# Side-chain swaps in a minibinder against a DUF6314 domain-containing protein

Target, a DUF6314 domain-containing protein from Rhodospirillales: MKELSKASAFPVYNLLSYLQGNWALTRKVSDLRLNIPGFLRGTIEITRQPEKGGRHVLAYREEGELQFGEYKEKVFRHYQFYFPVAHSALVLFSDGKIFHKLDLRTGFFKVEHLCKEDLYRGSFCVESSNAWLSEWKVSGPSKKLILENHCQRLK

Starting binder, 64 residues: NEGGVIEDQFGPGYERAYHRFALRHLRSLRRKLAASSDPAERAELRRKIRITEDTIRNVERQYL

Folding the sequences together gives this model.
Amino acid sequence: MKELSKASAFPVYNLLSYLQGNWALTRKVSDLRLNIPGFLRGTIEITRQPEKGGRHVLAYREEGELQFGEYKEKVFRHYQFYFPVAHSALVLFSDGKIFHKLDLRTGFFKVEHLCKEDLYRGSFCVESSNAWLSEWKVSGPSKKLILENHCQRLK
Amino acid sequence: NEGGVIEDQFGPGYERAYHRFALRHLRSLRRKLAASSDPAERAELRRKIRITEDTIRNVERQYL
């Protein structure tokens, strides 16, 4: 897989406007402990919510079908994006705890999040006005995973 | 949602779905071990079982 880099990135100055809408999602999961590939195909819906503290909020709703070999399960994931300014967000879990920041003004952004004892290292790259990528490398006692996501804007 | 799993609290990895997968994988490995008489195959299956059991234990301890 080609490493994500700034050299091929598409800058986003209004992150809120860029994210809002519906996206087709594909995810490749590489499980390096069990040596089993996983796949998810689904959708992301990002919609405006009532403002919080005078700032914009987006709700992120992901749903899809996760497949590991013969195992298949419908899965869902929710985040909130809190926007102190239009060009950057604070990404929150549904309980309001902080997951990470996001700022795509250069079209590329790296983050880290320690979840219990598993370290999540993420990178984001905007390919175009209608497509973005992300990669998560997860390492810890319960997981060793690489997640590669592609999001394509739906009409 | 009908028939789905919501994993809002466990980061991007879908820990509950992953746990269910790991349990099914473990059962499959145990079934294969029970049906195998080849010593080399049995040794490899036991190794995979230990790794899968360790994975399940850590997911349960940390997330469930």

The site lies mostly on the target's strands. The binder's N-terminal loop runs alongside target residues Lys74 to Arg77, its first helix meets target Ile36, Phe68 and Tyr71, and its second helix reaches target Arg33, Lys116 to Asp118, and Ser142. All structures and binding effects are computed, with no experimental measurement behind them.

Each variant is compared with the parent, the best design so far. Swapped residues belong to the binder, and their contact partners to the target.

## 1. Position 21

The first swap is phenylalanine 21 to tyrosine, at a first-helix ring that rests against target Leu34, Ile36, Phe68 and Tyr71. It is predicted to impair binding. Tyr21 hydrogen-bonds to Asp31 but leaves Tyr71, and the binder shifts. A hydroxyl may fit poorly in this largely nonpolar patch.

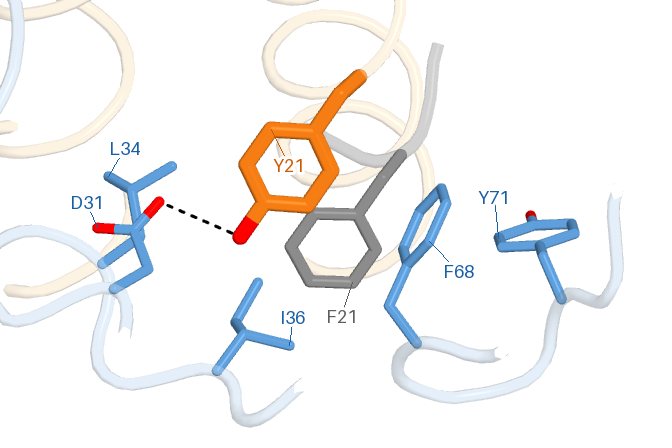
Phenylalanine 21 to tyrosine near Asp31, Leu34, Ile36, Phe68 and Tyr71, with the old side chain gray, the new one orange and target residues blue. The close-ups each come from a single predicted structure, whose polar contacts are dashed; a bond that most other predictions lack is treated as absent in the text.

## 2. Positions 7, 8, 13 and 15

This variant combines glutamate 7 to serine, aspartate 8 to serine, glycine 13 to aspartate and glutamate 15 to tyrosine. In the loop, Glu7 bonds through its backbone to target Phe76 and Arg77, Asp8 contacts His78 and Ser94, and Gly13 only grazes the surface. First-helix Glu15 bonds to Tyr120 and forms a salt bridge with Lys143.

The set is predicted to impair binding severely. Ser7 disengages, Ser8 moves to Arg77 and Phe93, and Asp13 meets Val75 and Phe76. Tyr15 retains only a hydrogen bond to Lys143. The lost charge pair may contribute, but no swap is isolated.

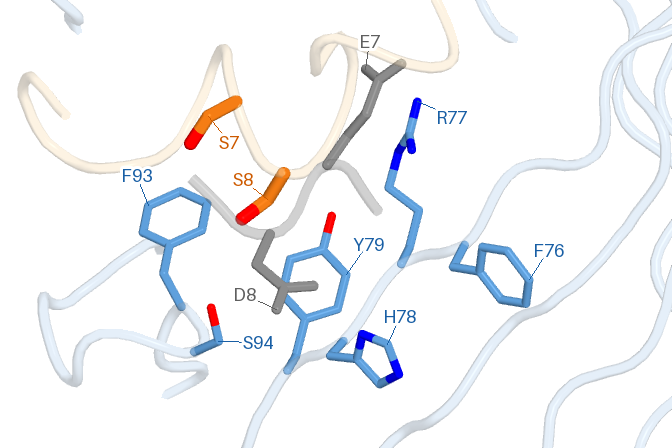
Glutamate 7 and aspartate 8 to serine, near target Phe76, Arg77, His78 and Ser94.

## 3. Position 7

Glutamate 7 to aspartate shortens the loop residue whose backbone bonds to target Phe76 and Arg77. Predicted binding is essentially unchanged, and the parent stays. Asp7 holds no steady contact, suggesting that those bonds are dispensable.

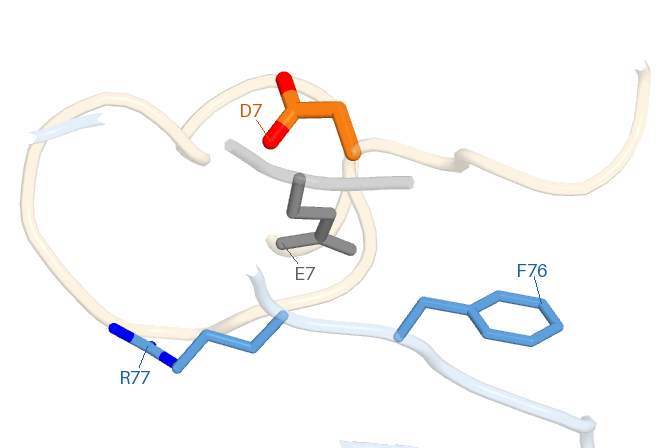
Glutamate 7 to aspartate beside target Phe76 and Arg77.

## 4. Position 15

Glutamate 15 to methionine replaces the acid that engages target Tyr120 and Lys143. The swap is predicted to impair binding. Met15 still lies against Lys143 in a shifted pose, but both polar bonds are gone, so packing alone appears insufficient.

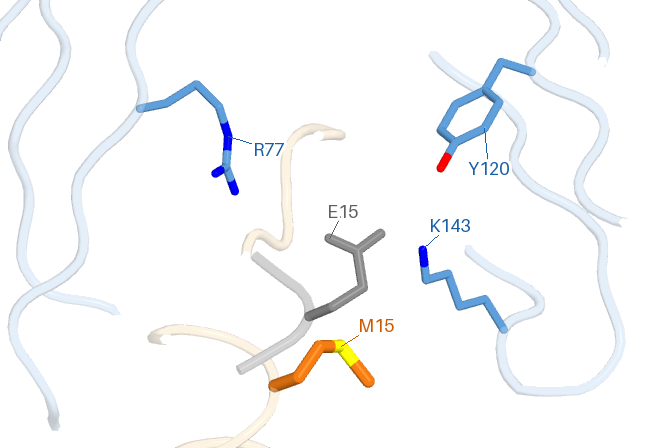
Glutamate 15 to methionine near target Tyr120 and Lys143.

## 5. Positions 7, 17, 61 and 63

The swaps are glutamate 7 to aspartate, alanine 17 to leucine, arginine 61 to lysine and tyrosine 63 to phenylalanine. Glu7 has its backbone bonds to target Phe76 and Arg77, and first-helix Ala17 has one to Tyr71. On the second helix, Arg61 pairs with Glu117, while Tyr63 bonds to Cys115 and Asp118.

Predicted binding stays about level, and the parent is retained. The binder shifts, Leu17 meets Val75, and the other new residues make little contact. Fresh packing, including binder Pro12 on target Phe93, may offset the lost polar bonds.

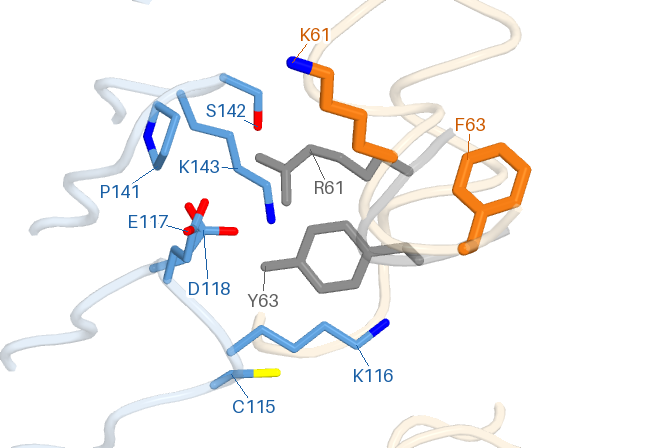
Arginine 61 to lysine and tyrosine 63 to phenylalanine, near target Cys115, Glu117 and Asp118.

## 6. Position 15

Glutamate 15 to lysine reverses the charge facing target Tyr120 and Lys143. The reversal is predicted to impair binding. Lys15 finds no lasting partner and the pose moves, consistent with repulsion from Lys143.

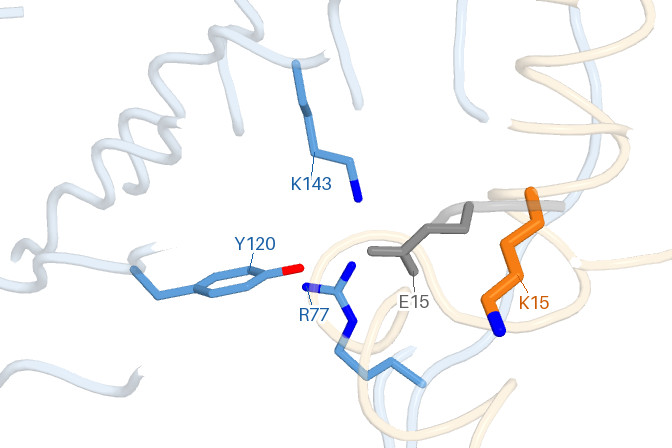
Glutamate 15 to lysine near target Arg77, Tyr120 and Lys143.

## 7. Position 11

Glycine 11 to glutamate adds a side chain where the loop backbone bonds to target Arg77. No clear change in binding is predicted, and the swap is not adopted. Glu11 merely brushes Arg77, Tyr79, Phe93 and Cys115, apparently accommodated without forming a firm interaction.

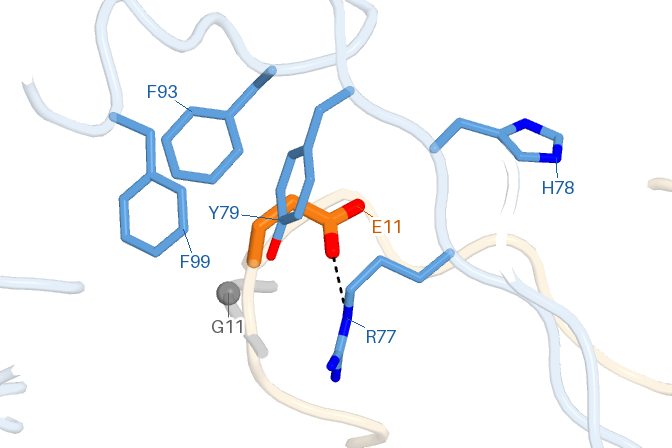
Glycine 11 to glutamate near target Arg77, Tyr79 and Phe93.

## 8. Positions 1, 14, 18 and 21

Here asparagine 1 to isoleucine accompanies tyrosine 14 to glutamine, tyrosine 18 to lysine and phenylalanine 21 to leucine. Asn1 touches target Phe76. Tyr14 bonds to Arg27 and Glu62 and lies against Leu40, Leu66 and Val75. Tyr18 bonds to Asp31, and Phe21 occupies the patch around Phe68.

The combination is predicted to impair binding greatly. No reliable placement emerges, so new contacts cannot be assigned. Removing several aromatic rings together plausibly strips away too much packing surface.

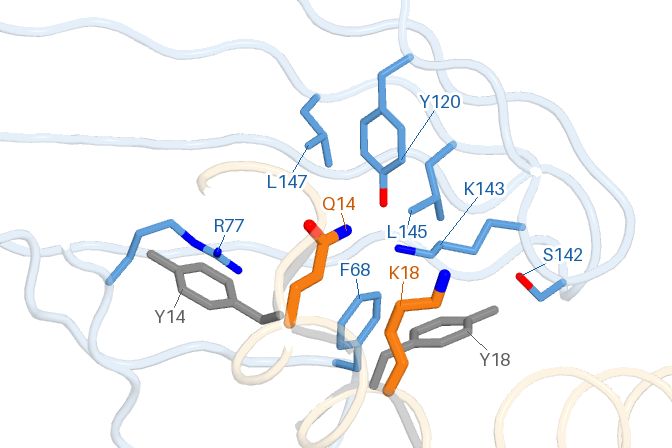
Tyrosine 14 to glutamine and tyrosine 18 to lysine, overlaid on the parent's pose near target Phe68, Arg77 and Lys143.

## 9. Position 15

Glutamate 15 to arginine again alters the partner of target Tyr120 and Lys143. This swap is predicted to impair binding sharply. Arg15 makes no stable contact and the binder moves. As with methionine and lysine, loss of the acid is the likely cost, perhaps compounded by a bulky positive group.

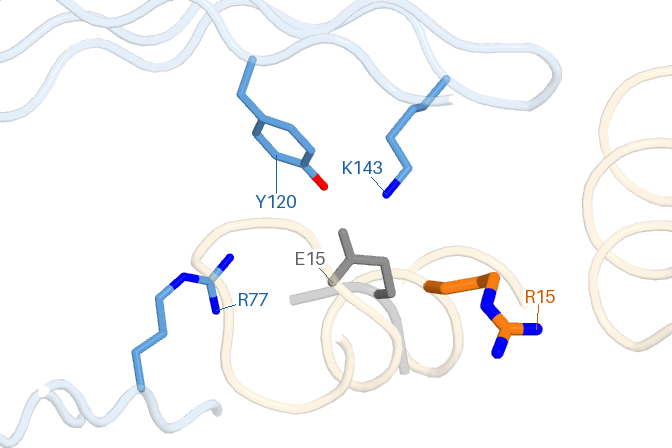
Glutamate 15 to arginine near target Arg77, Tyr120 and Lys143.

## 10. Position 55

Threonine 55 to serine removes a methyl group from a second-helix residue that hydrogen-bonds to target Arg33. It is predicted to improve binding, and the variant becomes the parent. Ser55 keeps the bond, while binder Ile51 gains target Leu34 and binder Asp54 bonds to target Ser142. The smaller residue may let the helix seat better, although some packing elsewhere is lost.

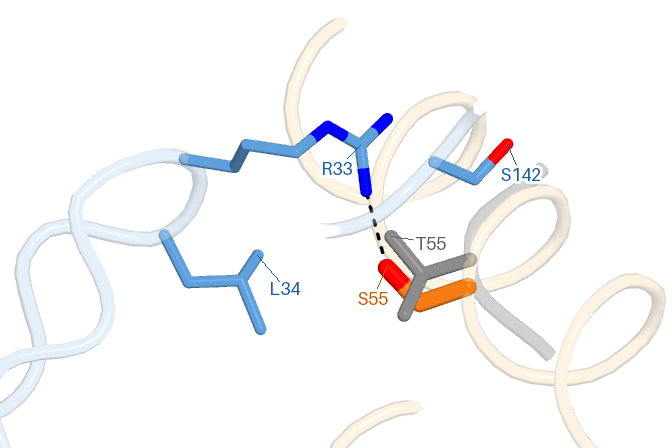
Threonine 55 to serine near target Arg33, Leu34 and Ser142.

## 11. Position 17

Alanine 17 to lysine lengthens a first-helix residue whose backbone bonds to target Tyr71. The longer side chain is predicted to impair binding. Lys17 forms a salt bridge with Glu73, but the Tyr71 bond disappears and the pose shifts. The new charge pair apparently does not repay the rearrangement.

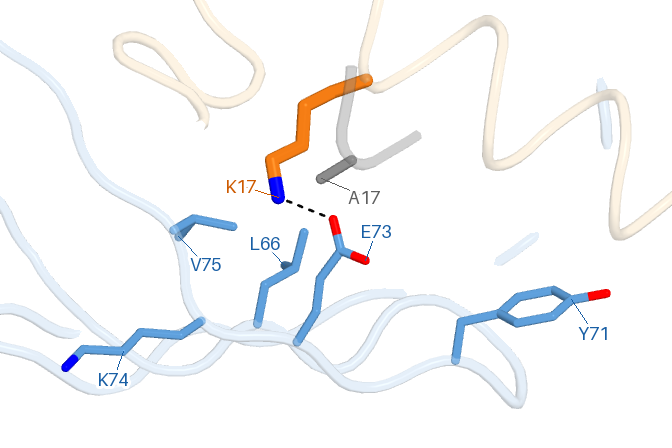
Alanine 17 to lysine near target Tyr71 and Glu73.

## 12. Position 11

Glycine 11 to glutamate returns, now in the Ser55 parent, where Gly11 still bonds to target Arg77. This time it is predicted to impair binding strongly. The binder shifts, leaving Glu11 only loosely near Arg77, Tyr79, Phe99 and Lys143. The contacts do not explain the contrast with variant 7, but the effect seems to depend on background.

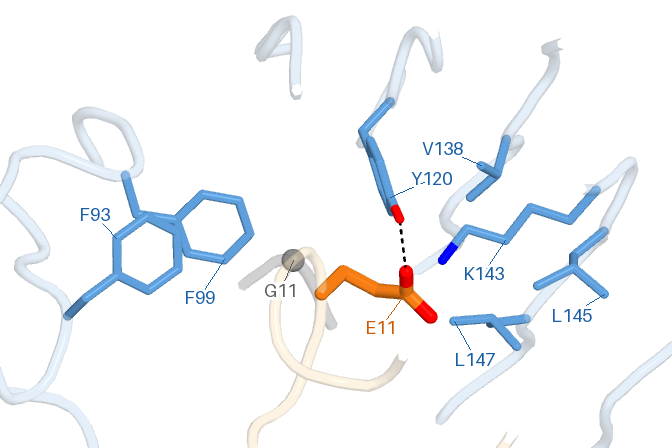
Glycine 11 to glutamate near target Phe99, Tyr120, Lys143 and Leu147.

## 13. Positions 10, 15, 51 and 58

This variant joins phenylalanine 10 to tyrosine, glutamate 15 to lysine, isoleucine 51 to leucine and asparagine 58 to glutamine. Loop residue Phe10 skims target Arg77, Phe93 and Cys115, and Glu15 holds Tyr120 and Lys143. On the second helix, Ile51 rests on Arg33 and Leu34, and Asn58 on Ser142.

Together they are predicted to impair binding severely, and no dependable pose is found. Lys15 is a suspect, given variant 6, but the other swaps may add to the damage.

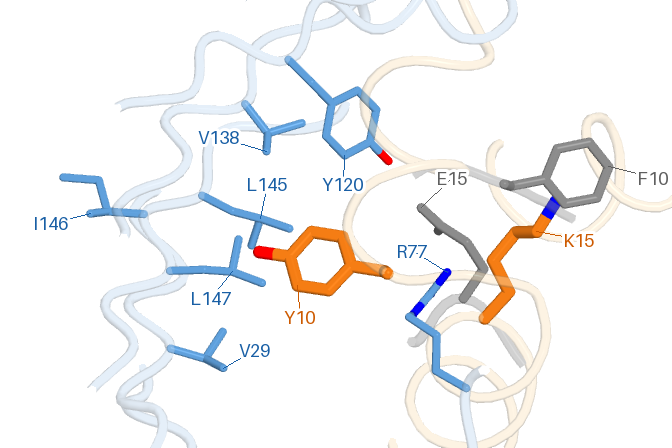
Phenylalanine 10 to tyrosine and glutamate 15 to lysine, overlaid on the parent's pose near target Val29, Tyr120 and Leu147.

## 14. Position 15

Glutamate 15 to arginine is repeated in the Ser55 parent, where Glu15 bonds to target Tyr120 and Lys143 but also lies near the like-charged Asp118. Once more it is predicted to impair binding greatly. Arg15 settles on no partner, not even Asp118, so pairing with Lys143 seems to outweigh the nearby repulsion.

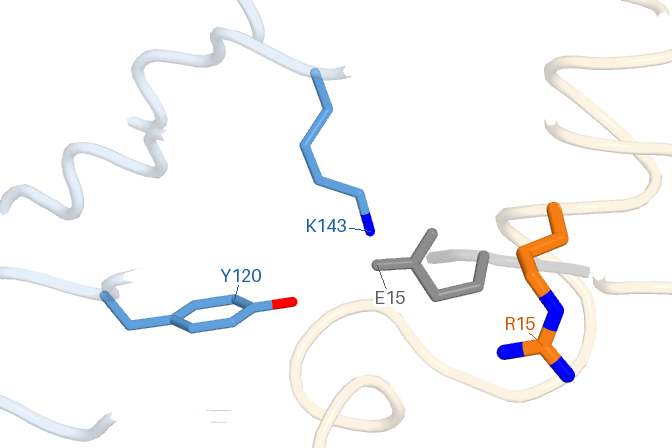
Glutamate 15 to arginine beside target Tyr120 and Lys143.

## 15. Positions 9, 11, 59 and 63

The swaps are glutamine 9 to proline, glycine 11 to glutamate, valine 59 to leucine and tyrosine 63 to phenylalanine. In the loop, Gln9 grazes target Phe93 to Asp95, and Gly11 bonds to Arg77. On the second helix, Val59 has no steady partner, while Tyr63 bonds to Cys115 and Asp118.

The set is predicted to improve binding, and all four swaps are carried forward. In a shifted pose, Pro9 lies on Leu66, Glu11 rests on Arg77 and bonds to Tyr79, and Leu59 reaches Ser142. Phe63 disengages. Proline may stiffen the loop in a shape that suits Glu11, although no single swap can be credited.

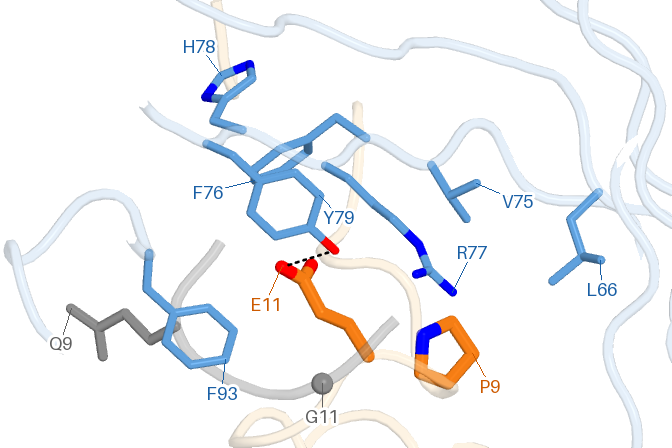
Glutamine 9 to proline and glycine 11 to glutamate, near target Leu66, Arg77 and Tyr79.

## 16. Position 14

Tyrosine 14 to threonine shrinks a loop residue that, in the current parent, no longer makes steady target contact. The swap is predicted to improve binding and is kept. Thr14 has no steady partner either, so contacts do not explain the gain. An effect on loop shape is possible.

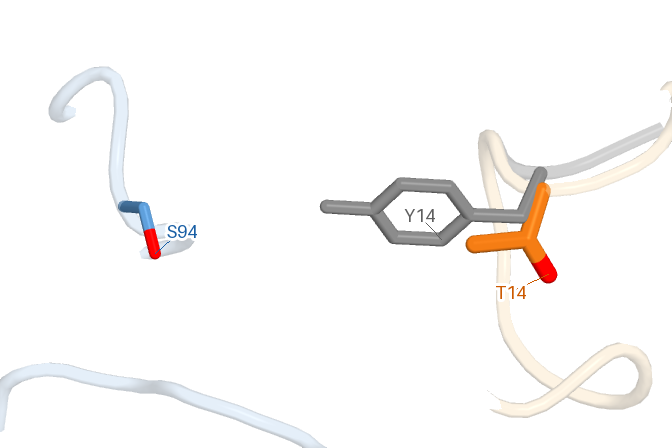
Tyrosine 14 to threonine near target Ser94.

## 17. Positions 10, 12, 24 and 58

Phenylalanine 10 to glutamate is combined with proline 12 to aspartate, arginine 24 to phenylalanine and asparagine 58 to methionine. Phe10 now sits among target Val29, Leu66, Phe68, Leu145 and Leu147, and Pro12 against Phe93, Phe99, His113, Cys115 and Tyr120. First-helix Arg24 contacts Tyr71 and pairs with Glu73, while Asn58 bonds to the Pro141 backbone.

The variant is predicted to impair binding heavily. Glu10 moves toward Phe93 and His113, and Asp12 loses contact. Phe24 and Met58 still touch the target but lack the former polar bonds. Placing acids at nonpolar sites is a likely cause, though the swaps are not separated.

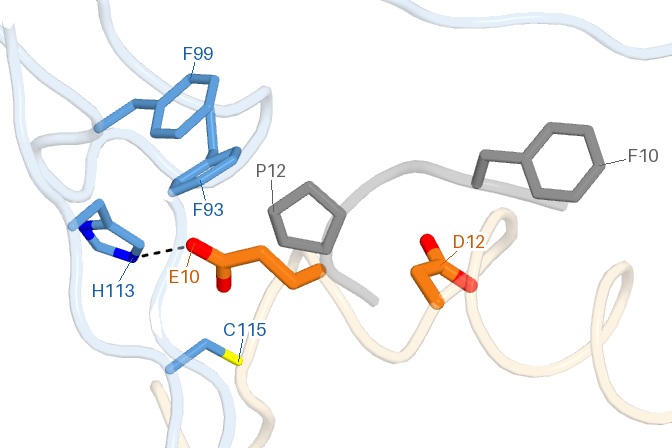
Phenylalanine 10 to glutamate and proline 12 to aspartate, with the parent overlaid on the new pose near target Phe93, Phe99, His113 and Cys115.

## The resulting design

Variant 16 is the best overall, carrying Pro9, Glu11, Thr14, Ser55, Leu59 and Phe63. It is predicted to bind far better than the starting design, with a confidently modelled interface.

Final binder: NEGGVIEDPFEPGTERAYHRFALRHLRSLRRKLAASSDPAERAELRRKIRITEDSIRNLERQFL

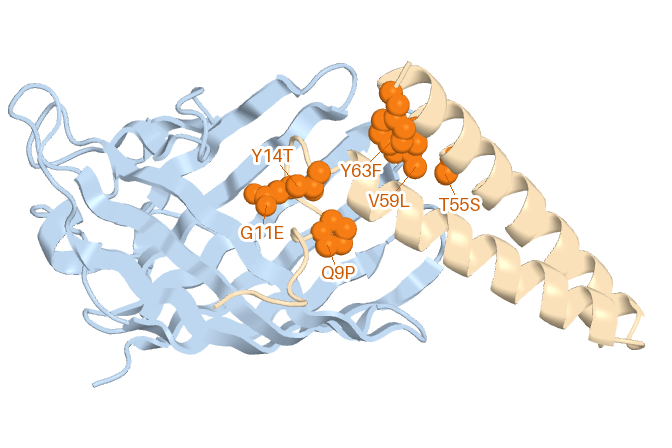
The final complex, with the target pale blue, the binder pale orange and side chains that differ from the start as orange spheres.

## What the target favors

The predictions favor a binder loop that pairs its backbone with target Lys74 and Phe76 and presents nonpolar rings at positions 9, 10 and 12. These cover the target's Leu66 and Leu147 patch and its aromatic surface around Phe93 and Phe99, although their individual contributions are untested. Binder Asp8 pairs with target Arg27 and Arg77. Glutamate at binder position 11 is favored only alongside the other swaps of variant 15, and threonine is preferred to tyrosine at 14 in that background.

On the first helix, the best-supported preference is glutamate at 15, facing target Lys143. Phenylalanine is favored at 21, against target Phe68 and Tyr71. On the second helix, a small hydroxyl-bearing residue at 55 suits target Arg33 and Ser142.

The predictions argue against methionine or a positive charge at binder position 15, lysine at 17 and tyrosine at 21. They also disfavor the combinations that remove several aromatic contacts at once or place acids at 10 and 12.